The target was the ethanolamine utilization protein EutQ from Pseudomonadota: MTTEKTLPRVMRFGDLAFQPREEKPEMAQLAEIVGEQDGTPLSAGYARLSNARIEWTVLYDEVVTVMEGSIKIHTPQGVLQAGPLDCIWLPAGTPLIYEAESALIHYCLHPSNWASARTAA

The starting antibody Fv, numbered sequentially along each chain, was: VH: EVQLVQSGAEVKKPGASVKVSCKASGYTFTKHLMHWVRQAPGQGLEWIGGINPLKGITKYRRKFQGRVTMTADTSTSTVYMELSSLRSEDTAVYYCTRVFFDAGSVAFKYWGQGTLVTVSS VL: DVQVTQSPSSLSASVGDRVTITCRSSQSLDDDDYFNGLSWYLHKPGKAPQLLIYGASYRASGVPDRFSGSGSGTDFTLTISSLQPEDFATYYCLQLNDSGGTFGQGTKVEIK

The two are predicted to dock like this:
């Protein structure tokens, strides 16, 4: 409602505070760069995956860029495999499994309020 | 670690109001919905309503509409539930609970310790 | 409003028994957007409810594998494969969506 956009800034990778995922915290750590609190419909950040197999359904349109390592994303249409500099497009509504032995990914998604936009759920 | 800490027990007379607080920590307060659930003695769990703390948008169960008000204070990461025109059947333990989203689904994973509200003449 | 009915209201069982509890919703969970879920909770007097199952079938972190959930649409089941002493409690299902939440009336599991 009233969140104004924050000013342009550099987010240095070395300064990011990675936090464990709420479920399966040993498999993923996340560091958000920008999101709803910045007054933008975009959310972006990094995820570090370690021996991960994580079921999810994206509720947002997402592009994932692999920065280090490799990732497999299991979808109903097949397995998407990507290495460094590859991008994966994931449209809202895709049920999937993230699988990686070791990967650092950058994500960008819309809308940033996917979790908070609902009134009861 | 996510923690929800509620205010202490209250004793009220019929016709009065009660305001219960729920202070959140261990996560970004504005990114997650907060709900209230109660259990009267000998009864089951009953959903009261919820609030989007970023936008202040609320949803209430119909039977509480007009008697309940939920608010959020982002500066203190605290949600409040106020219930007015109290009756003896409002005697219950009141819980705050945070919405959890994973694997394309929603649930109540994190709960406050509960606040006993006793309404007696 | 969504109606959610649990069955049975109570049951008596012994340690080691297989227990099955059902939950039926008046509104299908397959009909709407992605912010919709059927979840199961364990509740003991004096403690906050504990999430067991979310998304009808996913076990919450730290929940023993004897708990499992299944179902879709309007009909859902919680199964405890081998009942343990700590499992004597009241169990609730919840349908939660953007219109709100509705708990089933609860199922009390008692020692036989």
């Amino acid at each position: 409602m009233t969140t104004e956009k924050t000013l342009p800034r550099v987010m240095r990778f070395g300064d990011l505070a990675f936090q464990p995922r709420e479920e399966k915290p040993e498999m993923a750590q996340l560091a958000e760069i920008v999101g709803e609190q910045d007054g933008t419909p975009l959310s972006a950040g990094y995820a570090r995956l370690s021996n991960a197999r994580i079921e999810w359904t994206v509720l947002y349109d997402e592009v994932v860029t692999v920065m280090e390592g490799s990732i497999k994303i299991h979808t109903p249409q097949g397995v998407l495999q990507a290495g460094p500099l590859d991008c994966i497009w994931l449209p809202a509504g895709t049920p999937l499994i993230y699988e990686a032995e070791s990967a650092l990914i950058h994500y960008c998604l819309h809308p940033s309020n996917w979790a908070s936009a609902r009134t009861a759920a | 670690e996510v923690q929800l800490v509620q205010s202490g027990a209250e004793v009220k007379k019929p016709g009065a109001s009660v305001k219960v607080s729920c202070k959140a920590s261990g996560y970004t307060f504005t990114k997650h919905l907060m709900h209230w659930v109660r259990q009267a003695p000998g009864q089951g769990l009953e959903w009261i309503g919820g609030i989007n703390p970023l936008k202040g948008i609320t949803k209430y169960r119909r039977k509480f509409q007009g008697r309940v008000t939920m608010t959020a204070d982002t500066s203190t990461s605290t949600v409040y539930m106020e219930l007015s025109s109290l009756r003896s059947e409002d005697t219950a333990v009141y819980y705050c609970t945070r919405v959890f989203f994973d694997a394309g689904s929603v649930a109540f994973k994190y709960w406050g310790q509960g606040t006993l509200v006793t309404v007696s003449s | 409003d969504v109606q959610v009915t649990q069955s049975p209201s109570s049951l008596s069982a012994s340690v080691g028994d297989r227990v099955t509890i059902t939950c039926r919703s008046s509104q299908s969970l397959d009909d709407d957007d992605y912010f919709n879920g059927l979840s199961w909770y364990l509740h003991k007097p004096g403690k906050a409810p504990q999430l067991l199952i979310y998304g009808a079938s996913y076990r919450a972190s730290g929940v023993p594998d004897r708990f499992s959930g299944s179902g879709s649409g309007t009909d859902f089941t919680l199964t405890i494969s081998s009942l343990q002493p700590e499992d004597f409690a009241t169990y609730y299902c919840l349908q939660l969506n953007d219109s709100g939440g509705t708990f089933g009336q609860g199922t009390k599991v008692e020692i036989k």

Every structure and outcome here was predicted by computer, with no lab measurement.

The first step paired heavy R98N with light F35Q, and predicted target engagement was greatly reduced relative to the starting design. Heavy R98 had formed a salt bridge with target E22, while light F35 had rested against target W114, A115, R118 and A121. The variant could not be placed reliably on the target. Because a charge and an aromatic ring were removed together, this step could not show which loss mattered.

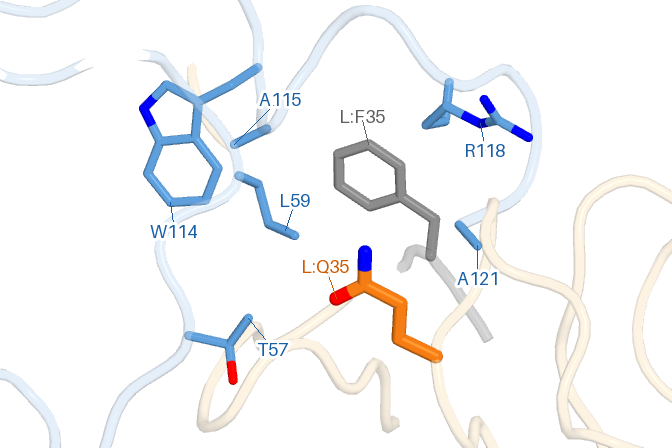
Light F35Q, laid onto the earlier pose, is shown with the old side chain gray, the new one orange, and target residues including W114, A115, R118 and A121 blue. Only one of the repeated predictions is pictured each time, with dashes for its possible hydrogen bonds; a bond that most other predictions lack is treated as absent in the text.

The heavy L33N variant's modelled affinity seemed far higher than that of the starting design. Leucine had lain against target R118, A120 and A121, whereas asparagine hydrogen-bonded to target T119 and the backbone of S116. The pose shifted too: heavy K31 gained a hydrogen bond to target Q37, and heavy N52 lost its bond to target S116. A small amide probably suited the polar groups along the target's tail better than leucine did. This became the best design so far.

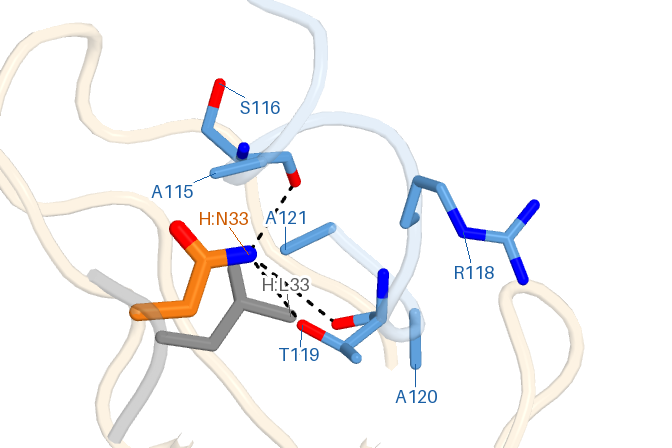
Heavy L33N is shown beside target S116, R118, T119, A120 and A121.

After heavy F100Y, predicted affinity was lower than for the best design so far. The ring still touched target E23 and added a hydrogen bond to it, but heavy N33 lost its bond to target T119, and heavy K59 left target A120. The local gain may have cost more elsewhere, and phenylalanine stayed.

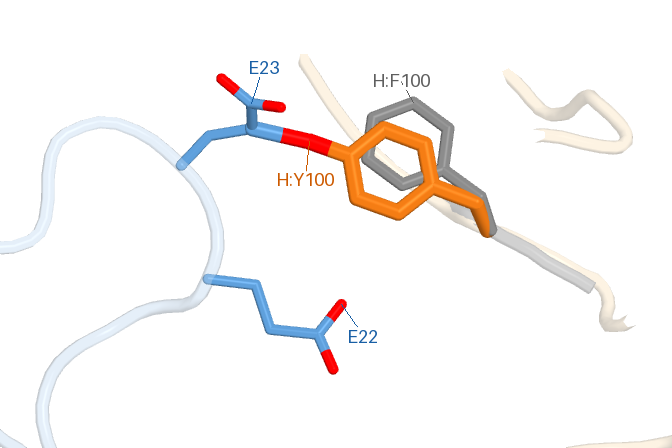
Heavy F100Y is shown with target E22 and E23.

For this binder, heavy G50H was predicted to hinder binding and was dropped. Glycine had only grazed target A120 and A121. Histidine pressed against target T119, while heavy N33 lost both of its hydrogen bonds, suggesting that the added bulk crowded the tail out of position.

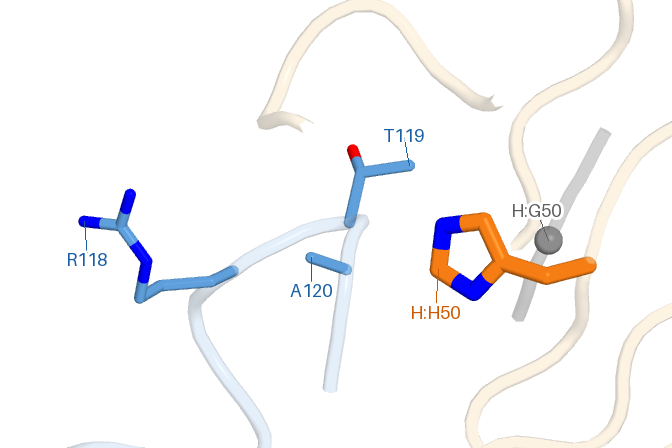
Heavy G50H is shown near target R118, T119 and A120.

With light F35Y, computed affinity stayed about level with the best design so far, and the swap was not kept. Phenylalanine had contacted target L59 and R118 in this pose, whereas tyrosine contacted only R118. Neither the added hydroxyl nor the lost contact appeared to matter much.

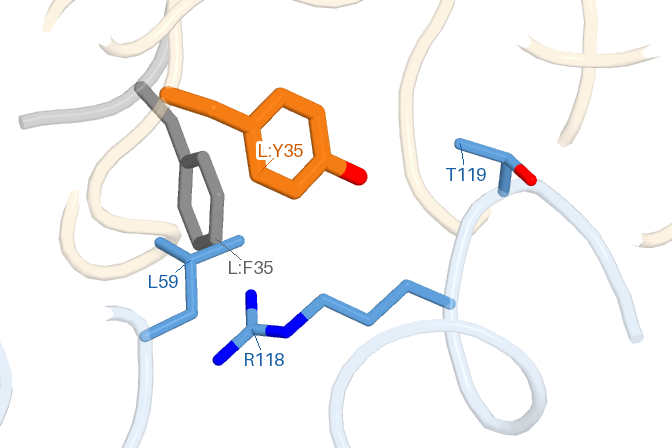
Light F35Y is shown alongside target L59, R118 and T119.

The next step combined heavy Y27H and heavy K109N, and its predicted effect was a large drop in target engagement. Heavy Y27 had only brushed target E22, but heavy K109 had made a salt bridge with target E23. No dependable pose emerged for the variant. Losing the charge pair was a plausible cause, although the swaps were not tested separately, and both were discarded.

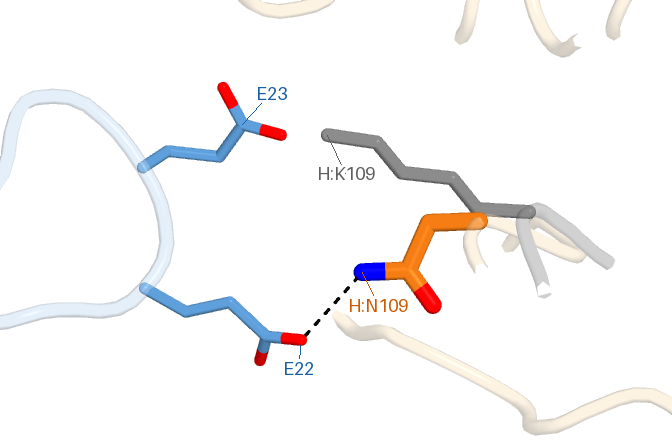
Heavy K109N is shown with target E22 and E23.

Compared with the best design so far, the light D32I variant appeared to have higher modelled affinity. Neither side chain made lasting contact with the target, though nearby light Y34 gained a contact with target A92. Removing a charge from this acidic loop may have changed how it settled, but the contacts offered no clear explanation. The swap was carried forward alongside heavy L33N.

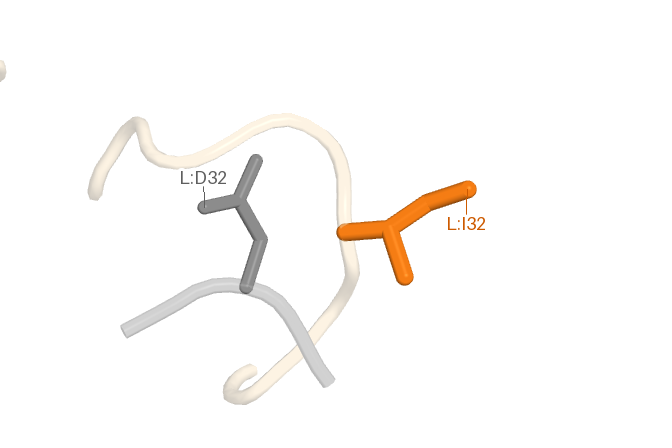
Light D32I is shown with the old binder laid onto the new pose and no target residue close enough to draw.

After heavy L54H, expected affinity was far lower than for this updated design. Leucine had leaned on target E36 and Q37, while histidine reached only E36. Heavy N33 also traded its hydrogen bonds to target S116 and T119 for bonds to the backbone of R118 and A121. The polar ring probably fitted this helical patch less well and disturbed the hold on the tail, so leucine remained.

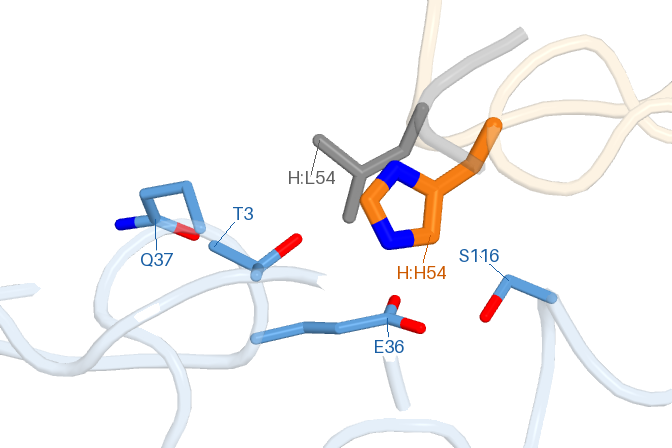
Heavy L54H is shown among target T3, E36, Q37 and S116.

Heavy K31L strongly hindered binding in the prediction and was set aside. Lysine had supplied a salt bridge to target E32 and a hydrogen bond to target Q37. Leucine, which can form neither with its side chain, scarcely reached them. This polar patch seemed to need a long side chain with a charged tip.

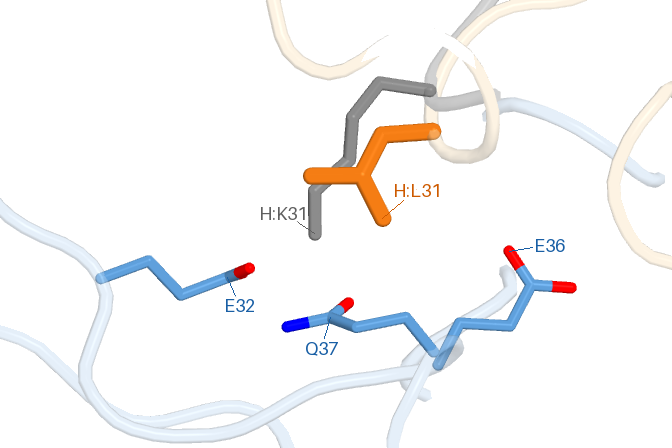
Heavy K31L is shown beside target E32, E36 and Q37.

Heavy K59L left computed affinity much diminished versus the best design so far, and lysine was retained. Lysine had touched target A120, and leucine touched both A120 and A121. Meanwhile, heavy N52 lost contact with target A121, and light Y34 with target A92. These modest changes did not readily explain so large a decline.

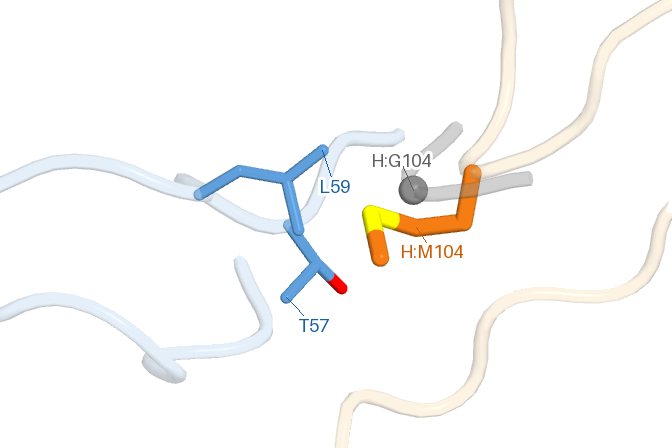
Heavy G104M is shown near target T57 and L59.



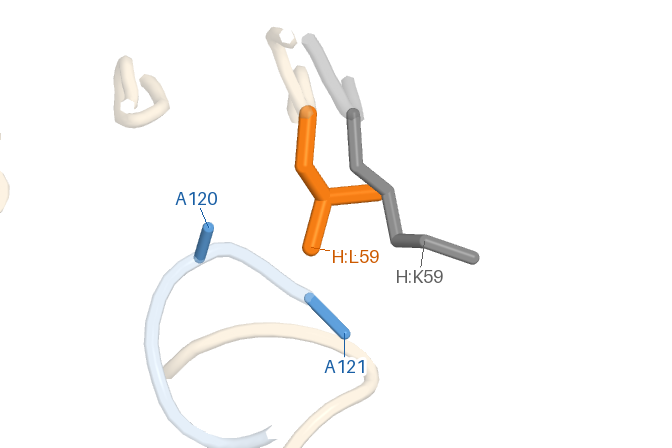
Heavy K59L is shown with target A120 and A121.

Tried alone, heavy R98N sharply reduced predicted target engagement and was rejected. It removed the arginine that paired with target E22, and once again the complex had no reliable pose. This swap was therefore enough to cause a loss like that in the first step, probably because short, neutral asparagine could not replace the salt bridge.

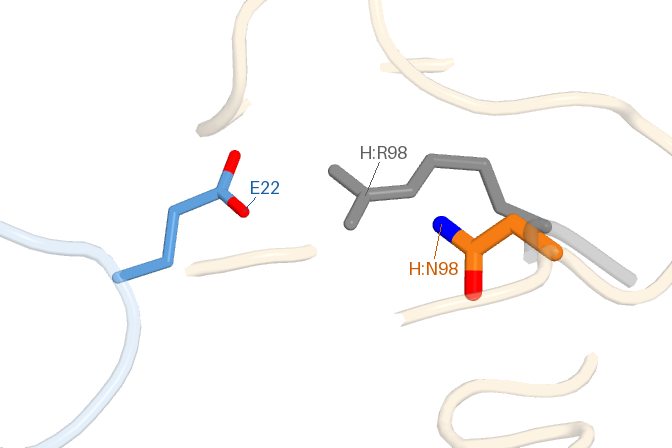
Heavy R98N is shown next to target E22.

The heavy D102L variant's modelled affinity seemed far below that of the best design so far. Aspartate had formed a salt bridge with target R21 while sitting close to the like-charged target E23. Leucine kept the E23 contact and removed the repulsion, but gave up the bridge. The attraction apparently outweighed the repulsion, and aspartate stayed.

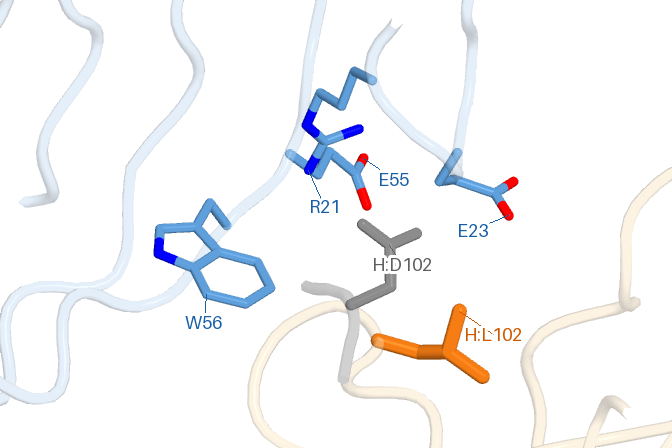
Heavy D102L is shown among target R21, E23, E55 and W56.

After heavy F100R, predicted affinity was far lower, and the swap was dropped. Arginine lay against target E23, as phenylalanine had, and added a salt bridge to it. However, heavy K109 lost its own bridge to that glutamate, so one pairing merely replaced another. As with tyrosine here, a new polar bond seemed to come at the expense of existing ones.

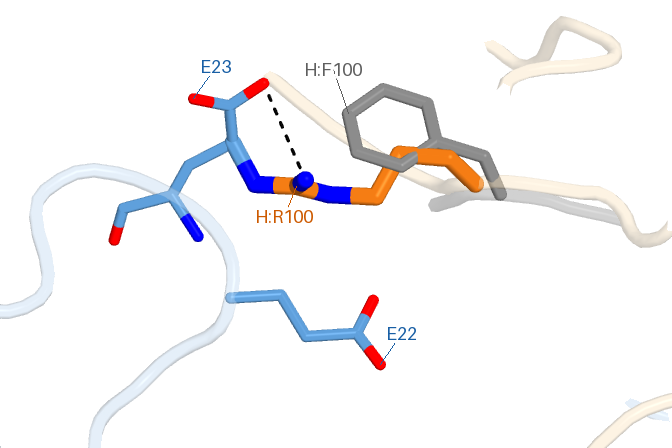
Heavy F100R is shown with target E22 and E23.

For this binder, light F35I was computed to be roughly neutral for binding and was not adopted. Isoleucine lost the ring's contact with target R118 and only skimmed target L59. Together with the tyrosine result, this suggested that the position tolerated different bulky side chains and did not require a ring.

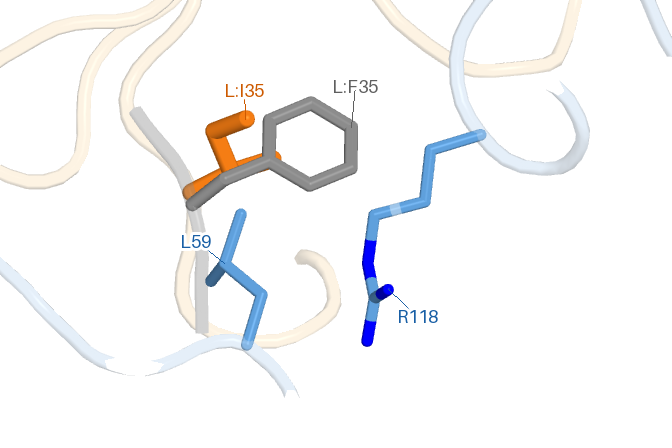
Light F35I is shown beside target L59 and R118.

With heavy F101I and light G100D together, predicted affinity improved over the best design so far, and both were kept. Heavy F101 had contacted target L59, W114, A115 and T119, while isoleucine nestled against target W56, W114 and A115. Light D100, like the glycine before it, hardly reached target A120. Elsewhere, heavy H35 moved its hydrogen bond from the backbone of target T119 to its side chain, and light N97 gained a backbone hydrogen bond with target A120. The tail may have settled more comfortably, but neither swap could be credited alone.

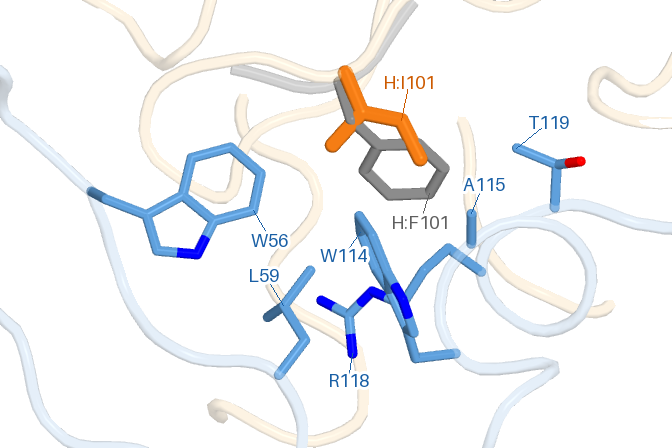
Heavy F101I is shown among target W56, L59, W114, A115 and T119.

The best design overall carried heavy L33N, heavy F101I, light D32I and light G100D. It had a confidently modelled interface and was predicted to bind far better than the start. Its sequence was: VH: EVQLVQSGAEVKKPGASVKVSCKASGYTFTKHNMHWVRQAPGQGLEWIGGINPLKGITKYRRKFQGRVTMTADTSTSTVYMELSSLRSEDTAVYYCTRVFIDAGSVAFKYWGQGTLVTVSS VL: DVQVTQSPSSLSASVGDRVTITCRSSQSLDDIDYFNGLSWYLHKPGKAPQLLIYGASYRASGVPDRFSGSGSGTDFTLTISSLQPEDFATYYCLQLNDSDGTFGQGTKVEIK

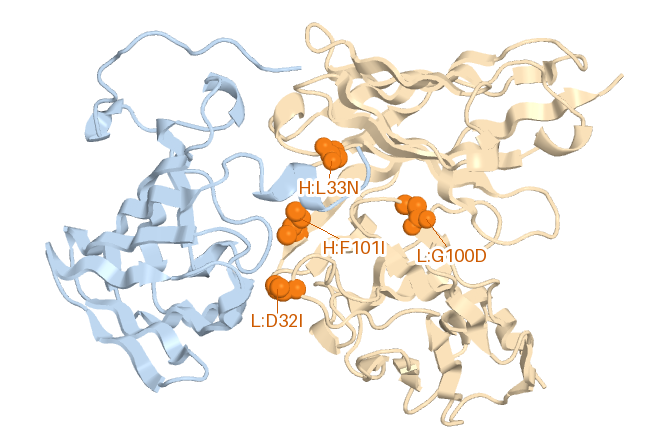
The whole final complex is shown with the target pale blue, the binder pale orange, and the side chains that differ from the start as orange spheres.

The predictions favored a binder that matched the target's charges: heavy R98 for target E22, heavy D102 for target R21, heavy K31 for target E32 and, less certainly, heavy K109 for target E23. Along the target's tail, they favored a small hydrogen-bonding side chain at heavy 33, glycine over histidine at heavy 50, and lysine over leucine at heavy 59. Nonpolar side chains suited heavy 54, heavy 100 and, against target W56 and W114, heavy 101, while light 35 was more forgiving. They also favored glycine at heavy 104, which only brushed target W56 and T57. Heavy G104M, tried just before heavy K59L and not kept, was predicted to bind far worse: methionine pressed on target T57 and L59, but heavy F101 lost contact with target A115 and T119, perhaps through crowding. The swaps to avoid were those that removed a salt bridge, or added bulk or a polar bond at the cost of neighboring contacts.